# Mutating a nanobody against a Granulibacter bethesdensis secreted protein

The target is a secreted protein from Granulibacter bethesdensis, possibly a single domain of it.

Target sequence: MTLTRHVLPAFVAGLFSIGVAQAADAPSAIPAPTADMKAVRLAAANQLGVLEYCQSRGDISAETLDIQRKIIAMLPPPADAGEAAAEQTGKGGTVSMGGQTISIEDAAKRQQTTPTALCKQMETMLKQNMAQMNSQMNGLKK

Starting nanobody, numbered sequentially along the chain: QVQLQESGGGLVQAGGSLRLSCAASGNIFSLYSMGWYRQAPGKEREFVAAIDFGVFPFYADSVKGRFTISRDNAKNTVYLQMNSLKPEDTAVYYCASLYSGYWGQGTQVTVSS

Predicted starting complex, target first:
């Protein structure tokens, strides 16, 4: 018996179908707000990955990544085992929130803009958030 | 601790527009993933819109093309611009921090036919 390739089904990569299906149906899957720190940590890790994707494209500075790393460092412990995978998903340019996903390319297409423009908007927002947080902290350091 | 305060609700005729505001205070993390839910009398609370990382909007199918979520980081405020309002949009609208589990008190939107 040639036992070749039942393996062929392996690339079946059927594993791939996973992410794609989720990207097709976003609206009703966003969960109700929770105090679930696991979800918070996974989202923050994915966001770091998305910023890394943007930086690898040359759209944002490496210093912007440090801002997100500081935000993650402020989260209550413990870290979640899924954070590395969430970050890796973001490095591929996939935004993940509440079980829903969208690629930066698809988001840009739907908004009739470019991935570069979205990346720069993320950088601008992150810098503004950090500047505001620093101002509040300076007001507390009397 | 995080506080969310909605405003901008009211009575409006069908086809009209309203802009809801959600002022957030507390730690910065609650500002990354904000959303809007609504609850009509006798119905379950349902998702309306969310903005992830301040730039990635997600919408319920029933509001796509009519509602726009946006964020003003300088004001720590999330907006929901509601255009082409219909009587079925009548509900209490809640602002929420999607990952921190905080809800606002809600603001009533009433759309008369």
């Amino acid at each position: 018996m040639t036992l070749t390739r039942h393996v062929l089904p392996a690339f079946v990569a059927g594993l791939f179908s996973i992410g794609v299906a989720q990207a097709a149906d976003a609206p009703s899957a966003i969960p109700a707000p929770t105090a679930d720190m696991k979800a918070v940590r996974l989202a923050a890790a994915n966001q770091l990955g998305v910023l890394e994707y943007c930086q690898s494209r040359g759209d944002i500075s490496a210093e912007t990544l440090d801002i997100q790393r500081k935000i993650i460092a402020m989260l209550p412990p413990p870290a979640d085992a899924g954070e590395a995978a969430a970050e890796q998903t973001g490095k591929g340019g996939t935004v993940s929130m509440g079980g829903q996903t969208i690629s930066i390319e698809d988001a840009a297409k739907r908004q009739q803009t470019t991935p570069t423009a979205l990346c720069k908007q993320m950088e601008t927002m992150l810098k503004q958030n950090m500047a505001q947080m620093n101002s509040q902290m300076n007001g507390l350091k009397k | 601790q995080v506080q969310l305060q909605e405003s901008g609700g009211g009575l409006v005729q069908a086809g009209g527009s309203l802009r809801l505001s959600c002022a957030a205070s507390g730690n910065i993390f609650s500002l990354y993933s904000m959303g809007w839910y609504r609850q009509a009398p006798g119905k379950e609370r349902e998702f309306v819109a969310a903005i992830d990382f301040g730039v990635f909007p997600f919408y319920a199918d029933s509001v796509k093309g009519r509602f726009t979520i946006s964020r003003d980081n300088a004001k720590n405020t999330v907006y929901l611009q509601m255009n082409s309002l219909k009587p079925e949009d009548t509900a209490v609208y809640y602002c929420a921090s999607l990952y921190s589990g905080y809800w606002g008190q809600g603001t009533q939107v009433t759309v008369s036919s």

None of these binders has been made or tested, and all structures and binding effects are computed.

## p.Ile28Arg

The mutation p.Ile28Arg, in CDR1, is predicted to leave binding about the same. Isoleucine rests against the target's Asn129 and Met133, while the longer, charged arginine lies against Gln132 in a shifted pose. The binder's Asn76 loses its hydrogen bond to that glutamine, and the starting design stays.

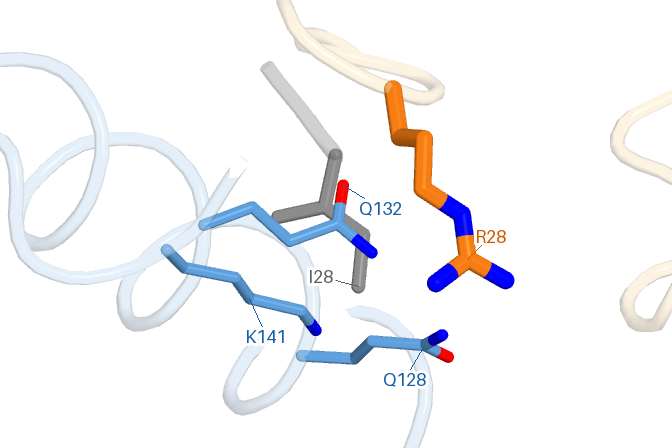
The p.Ile28Arg site near target Gln128, Gln132 and Lys141, with the old side chain overlaid in gray, the new in orange and target residues in blue. Each close-up shows one of several predicted models, with close polar atoms joined by dashes; some don't hold up in repeat predictions, and the text doesn't count them.

## p.Phe53Ala, p.Tyr99Ala and p.Ser100Gly

Together, p.Phe53Ala, p.Tyr99Ala and p.Ser100Gly are predicted to weaken binding. Originally, Phe53 in CDR2 touches the target's Gln47, Leu51, Met122 and Leu126. In CDR3, Tyr99 covers target Ala39, Val40 and Ala43, and Ser100 makes a backbone hydrogen bond with target Thr34. Removing two rings sacrifices considerable surface, but the mutant has no reliable pose to confirm that explanation.

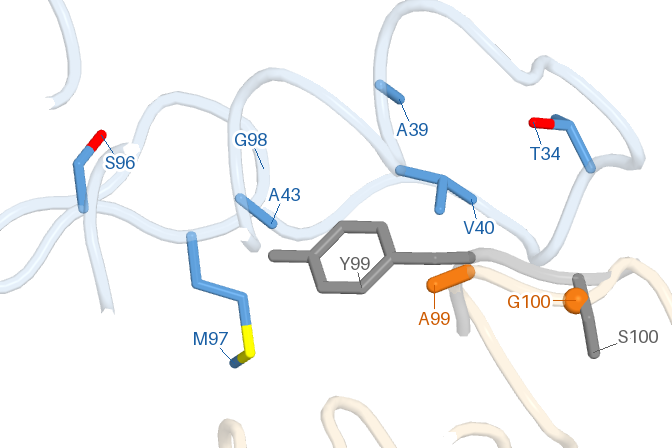
An overlay of p.Tyr99Ala and p.Ser100Gly near target Thr34, Ala39, Val40 and Ala43.

## p.Tyr32Arg, p.Ser33Asn and p.Phe53Leu

The mutant with p.Tyr32Arg, p.Ser33Asn and p.Phe53Leu is expected to bind about as well as the starting design, which is kept. In CDR1, Arg32 preserves tyrosine's hydrogen bond to target Gln68 and adds one to Gln47, while Asn33 reaches target Met97. Leu53 retains the target's Gln47 and Met122 but lets go of Leu51 and Leu126. These gains and losses may cancel.

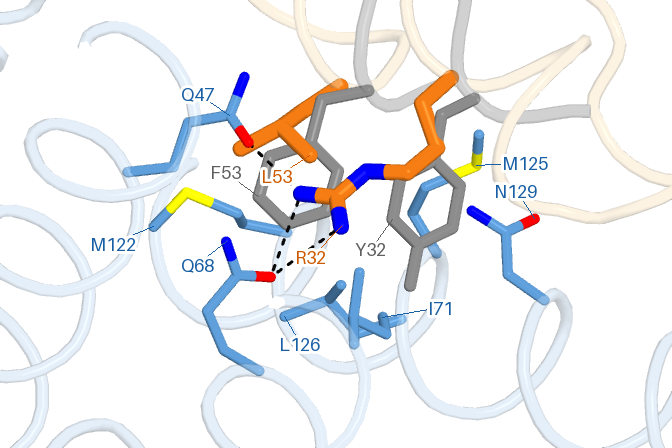
The p.Tyr32Arg and p.Phe53Leu sites with target Gln47, Gln68, Met122 and Leu126.

## p.Phe56Asn

On its own, p.Phe56Asn is computed to be strongly unfavorable. This CDR2 phenylalanine sits among the target's Val95, Ile104, Ala107 and Met122, all nonpolar. The mutant cannot be placed with confidence, but a small polar amide is probably a poor substitute for a ring in such a greasy pocket.

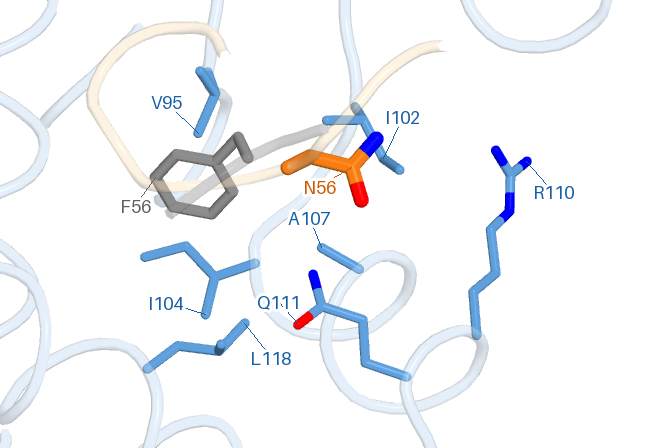
An overlay of p.Phe56Asn near target Val95, Ile104 and Ala107.

## p.Phe53Thr

With p.Phe53Thr, predicted binding hardly changes, and the mutation is not adopted. Threonine trades the ring's packing for a hydrogen bond to target Gln47. The binder's Tyr32 also bonds to that glutamine and gains contact with target Ala43 and Ala44, though a few contacts elsewhere disappear. Polar interactions can apparently compensate for the ring here.

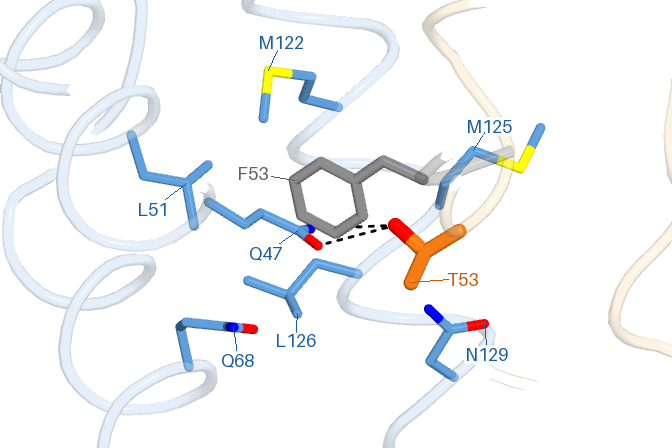
The p.Phe53Thr site with target Gln47, Leu51, Met122 and Leu126.

## p.Asp52Ala, p.Phe58Arg and p.Gly101Leu

Combining p.Asp52Ala, p.Phe58Arg and p.Gly101Leu is predicted to weaken binding sharply, and the pose becomes uncertain. Alanine cannot reproduce the hydrogen bond from Asp52 to target Gln47. Arginine brings a charge to where Phe58 meets the target's hydrophobic Ile30, Met97 and Ile102. Leucine replaces a glycine whose backbone bonds to target Thr34. Any of these could contribute.

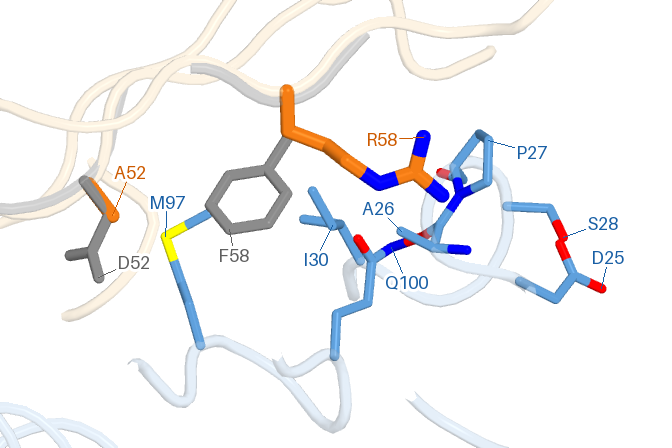
An overlay of p.Phe58Arg and p.Asp52Ala near target Pro27, Ile30, Met97 and Gln100.

## p.Val55Tyr, p.Phe56Gly and p.Tyr99Phe

A much weaker binder is expected from p.Val55Tyr, p.Phe56Gly and p.Tyr99Phe. Val55 normally touches the target's Gln121 and Met122, with a backbone hydrogen bond to Gln111. Tyrosine adds bulk there, while position 99 loses only a hydroxyl. No dependable pose emerges, but the earlier asparagine result makes removal of the Phe56 ring a likely contributor.

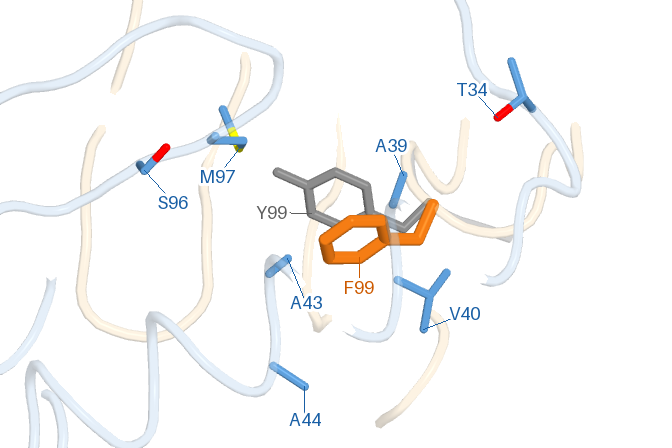
An overlay of p.Tyr99Phe near target Ala39, Val40 and Ala43.

## p.Ser33Ala, p.Phe53Ile and p.Tyr99His

The set p.Ser33Ala, p.Phe53Ile and p.Tyr99His is computed to be highly unfavorable. Ser33 only grazes the target's Gln47 and Met97, position 53 has already tolerated smaller residues, and histidine still offers a ring at position 99. The old contacts do not explain so large a drop, and the new ones are uncertain.

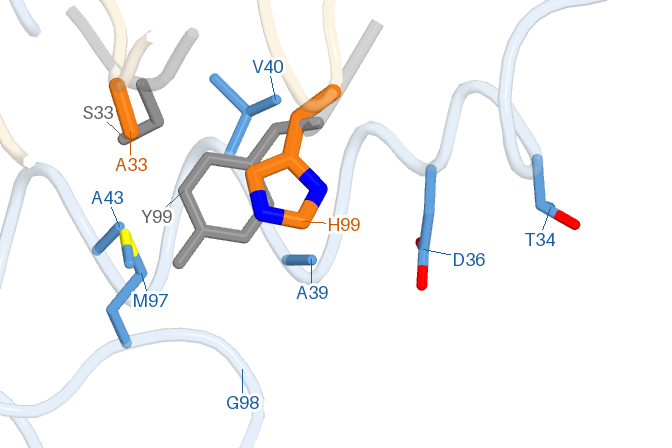
The p.Tyr99His and p.Ser33Ala sites with target Ala39, Val40, Ala43 and Met97.

## p.Phe53Ala, p.Tyr99Ser and p.Ser100Gly

Binding is predicted to weaken with p.Phe53Ala, p.Tyr99Ser and p.Ser100Gly, and the pose is unresolved. This matches the earlier triple mutant that had alanine at position 99, so a hydroxyl there offers no rescue. Both put alanine at position 53, which can supply neither phenylalanine's packing nor threonine's hydrogen bond.

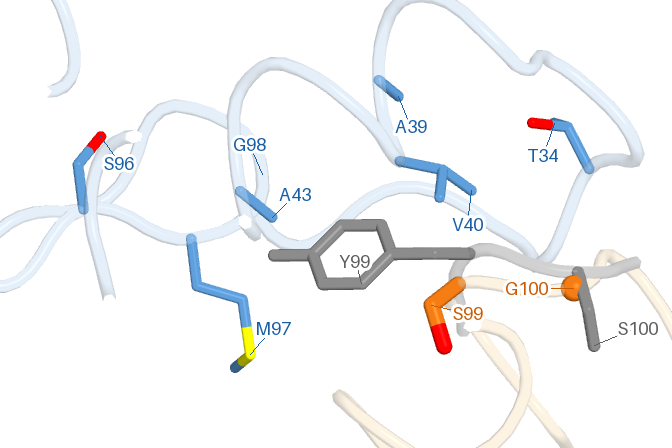
An overlay of p.Tyr99Ser and p.Ser100Gly near target Thr34, Ala39, Val40 and Ala43.

## p.Phe56Leu and p.Phe58Ser

The pair p.Phe56Leu and p.Phe58Ser is expected to give a weaker binder. The two original rings cover a nonpolar patch that includes the target's Val95, Met97, Ile102 and Ile104. Leucine and serine probably cover it less well, although the pose is too uncertain to divide the blame.

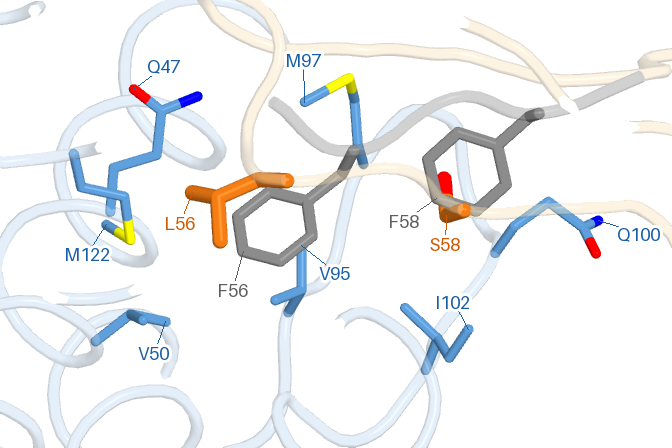
The p.Phe56Leu and p.Phe58Ser sites with target Val95, Met97, Ile102 and Met122.

## p.Tyr32Asn and p.Tyr99Ser

Together, p.Tyr32Asn and p.Tyr99Ser are predicted to strengthen binding greatly, making this the best design so far. Position 32 leaves the target's Gln47, Gln68 and Leu126 to rest on Met125 and hydrogen-bond to Asn129. Ser99 merely brushes target Val40 and Leu75. The binder's Ser33 gains a hydrogen bond to target Gln47, and framework Tyr37 gains one to the backbone of target Ile30.

Shedding two bulky rings may let the loops settle more comfortably, though neither mutation can be credited separately. Both carry forward.

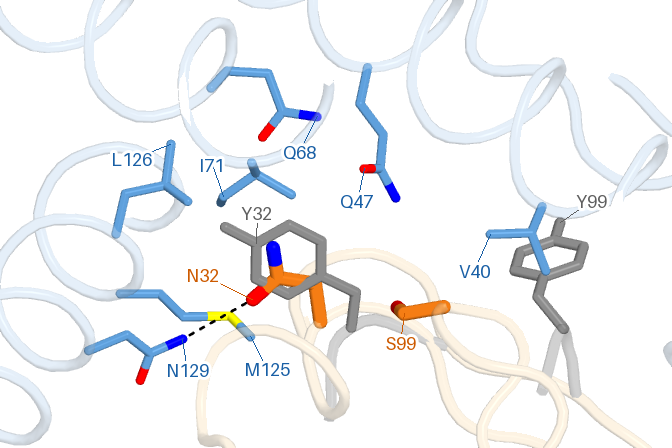
The p.Tyr32Asn and p.Tyr99Ser sites with target Val40, Gln47, Met125 and Asn129.

## p.Ile28Arg, p.Gly54Leu and p.Ser100Asp

Adding p.Ile28Arg, p.Gly54Leu and p.Ser100Asp is computed to be very unfavorable, with no trustworthy pose. Beforehand, Ile28 lies against the target's Asn129, Gln132 and Met133. Gly54 skims target Met125, and Ser100 now skims target Met37 and Val40. Arg28 alone was neutral in the starting design, so crowding by leucine or aspartate's charge beside nonpolar residues may matter more.

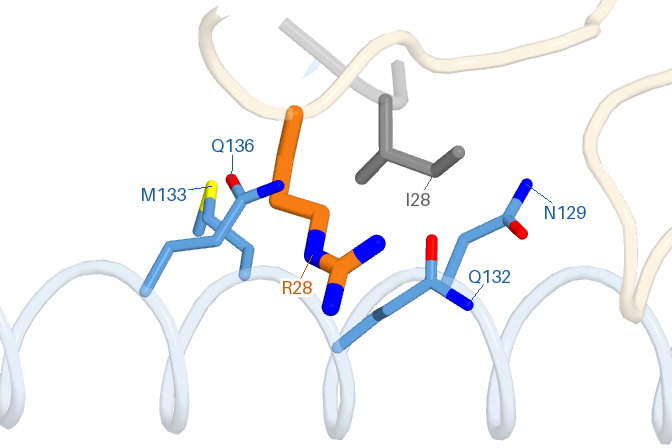
An overlay of p.Ile28Arg near target Asn129, Gln132 and Met133.

## p.Phe53Ala and p.Ser100Gly

The mutant carrying p.Phe53Ala and p.Ser100Gly is expected to be a far weaker binder than the best design so far. Phe53 is nestled against the target's Gln47, Met122, Met125 and Leu126, whereas Ser100 makes little contact. Lost packing at position 53 is the likelier cause, though the mutations are not separated and the pose is unreliable.

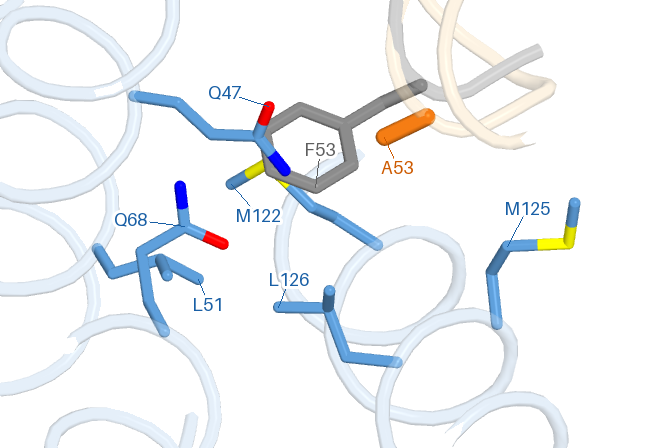
The p.Phe53Ala site with target Gln47, Met122, Met125 and Leu126.

## p.Leu98Phe, p.Ser100Gly and p.Gly101Leu

In CDR3, p.Leu98Phe, p.Ser100Gly and p.Gly101Leu are predicted to strengthen binding, and all three join the best design so far. The pose shifts, and position 98 moves from the target's Pro33 and Met97 to its helical Val40, Ala44 and Gln47. Leu101 also settles on target Val40, while Gly100 stays peripheral. The binder's Asn32 switches its hydrogen bond from target Asn129 to Gln47.

Better hydrophobic coverage of this helix plausibly outweighs the hydrogen bonds that framework Tyr37 loses. Gly100 and Leu101 each appeared in unfavorable mutants earlier, so their effects need to be read in context.

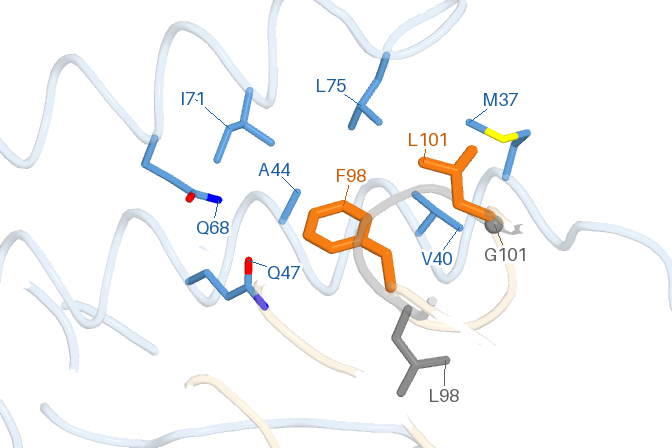
An overlay of p.Leu98Phe and p.Gly101Leu near target Met37, Val40, Ala44 and Gln47.

## p.Gly100His

The single mutation p.Gly100His is computed to be unfavorable. Glycine lightly touches the target's Ala35 and Asp36, and histidine does the same with Thr34 and Ala35 in a shifted pose. These contacts explain little, but glycine's small size or flexibility may suit the loop.

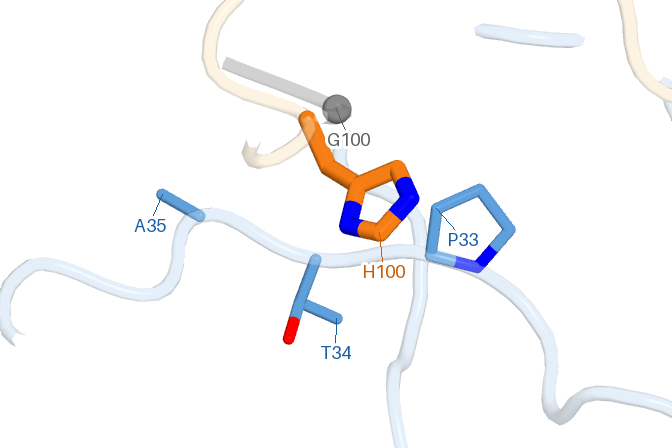
An overlay of p.Gly100His near target Pro33, Thr34 and Ala35.

## p.Leu31Phe, p.Asp52Glu and p.Phe98Arg

Predicted binding weakens substantially with p.Leu31Phe, p.Asp52Glu and p.Phe98Arg. Position 31 stays at the edge of the interface. The longer Glu52 loses aspartate's hydrogen bond to target Gln47, and Arg98 abandons the target's Val40, Ala44 and Gln47 for Met97. As the pose moves, the binder's Phe29 loses packing too. Disruption around the Gln47 helix is a plausible cause.

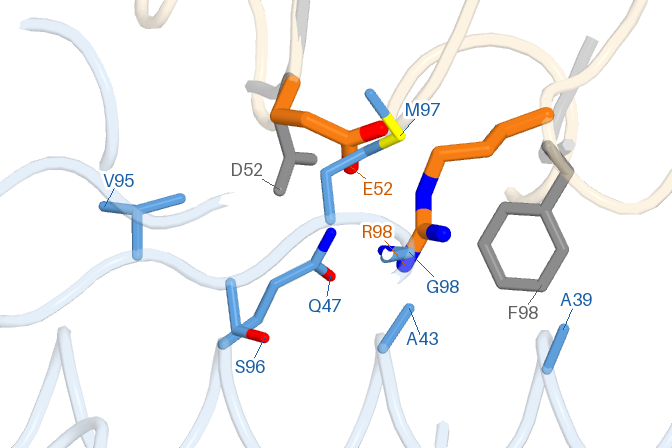
An overlay of p.Phe98Arg and p.Asp52Glu near target Ala43, Gln47, Val95 and Met97.

## p.Ser33Asp

By itself, p.Ser33Asp is expected to make a stronger binder, and it is kept. In the best design so far, serine only just reaches the target's Gln47 and Met97. Aspartate hydrogen-bonds to the first and packs against the second, probably because its carboxylate extends farther and readily accepts a bond from glutamine's amide. CDR1 also readjusts, with Asn27 meeting target Met133 and Ser30 meeting target Ile71.

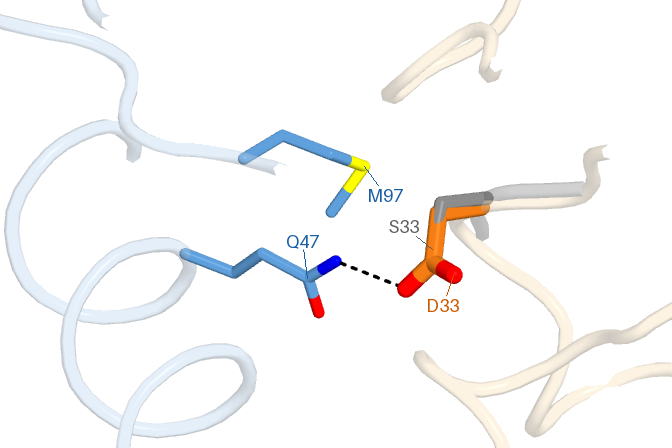
The p.Ser33Asp site with target Gln47 and Met97.

## The final design

The best design overall carries p.Tyr32Asn, p.Ser33Asp, p.Leu98Phe, p.Tyr99Ser, p.Ser100Gly and p.Gly101Leu. It is predicted to bind much more strongly than the starting nanobody, with a confidently modelled interface.

Final sequence: QVQLQESGGGLVQAGGSLRLSCAASGNIFSLNDMGWYRQAPGKEREFVAAIDFGVFPFYADSVKGRFTISRDNAKNTVYLQMNSLKPEDTAVYYCASFSGLYWGQGTQVTVSS

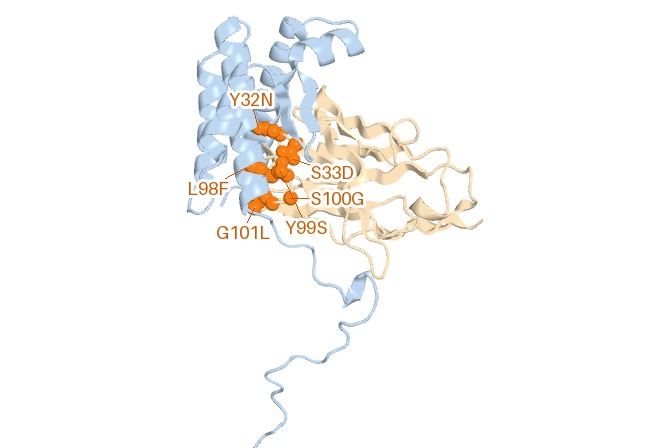
The final complex, with the target in pale blue, the binder in pale orange and the mutated side chains as orange spheres.

## What this target wants

The predictions favor hydrophobic packing around a polar center. That center is the target's Gln47, which hydrogen-bonds to the binder's Asn32, Asp33 and Asp52. Short polar side chains suit these positions.

In CDR2, the predictions favor aromatic rings. Phe56 fills the pocket around target Val95, Ile104 and Met122, and Phe58 covers target Met97 and Ile102. Phe53 lies against target Leu51, Met122 and Leu126, although threonine was tolerated there in the starting design.

In CDR3, the favored pattern is hydrophobic Phe98 and Leu101 against target Val40, with small residues at 99 and 100. In CDR1, Phe29 packs broadly against target Ile71, Met74, Met130 and Met133, but it was never varied.

The clearest mutations to avoid are p.Phe56Asn and p.Gly100His, each computed to be unfavorable alone. Combined mutants also caution against alanine at 53, replacing Asp52 or Phe58, and arginine at 98.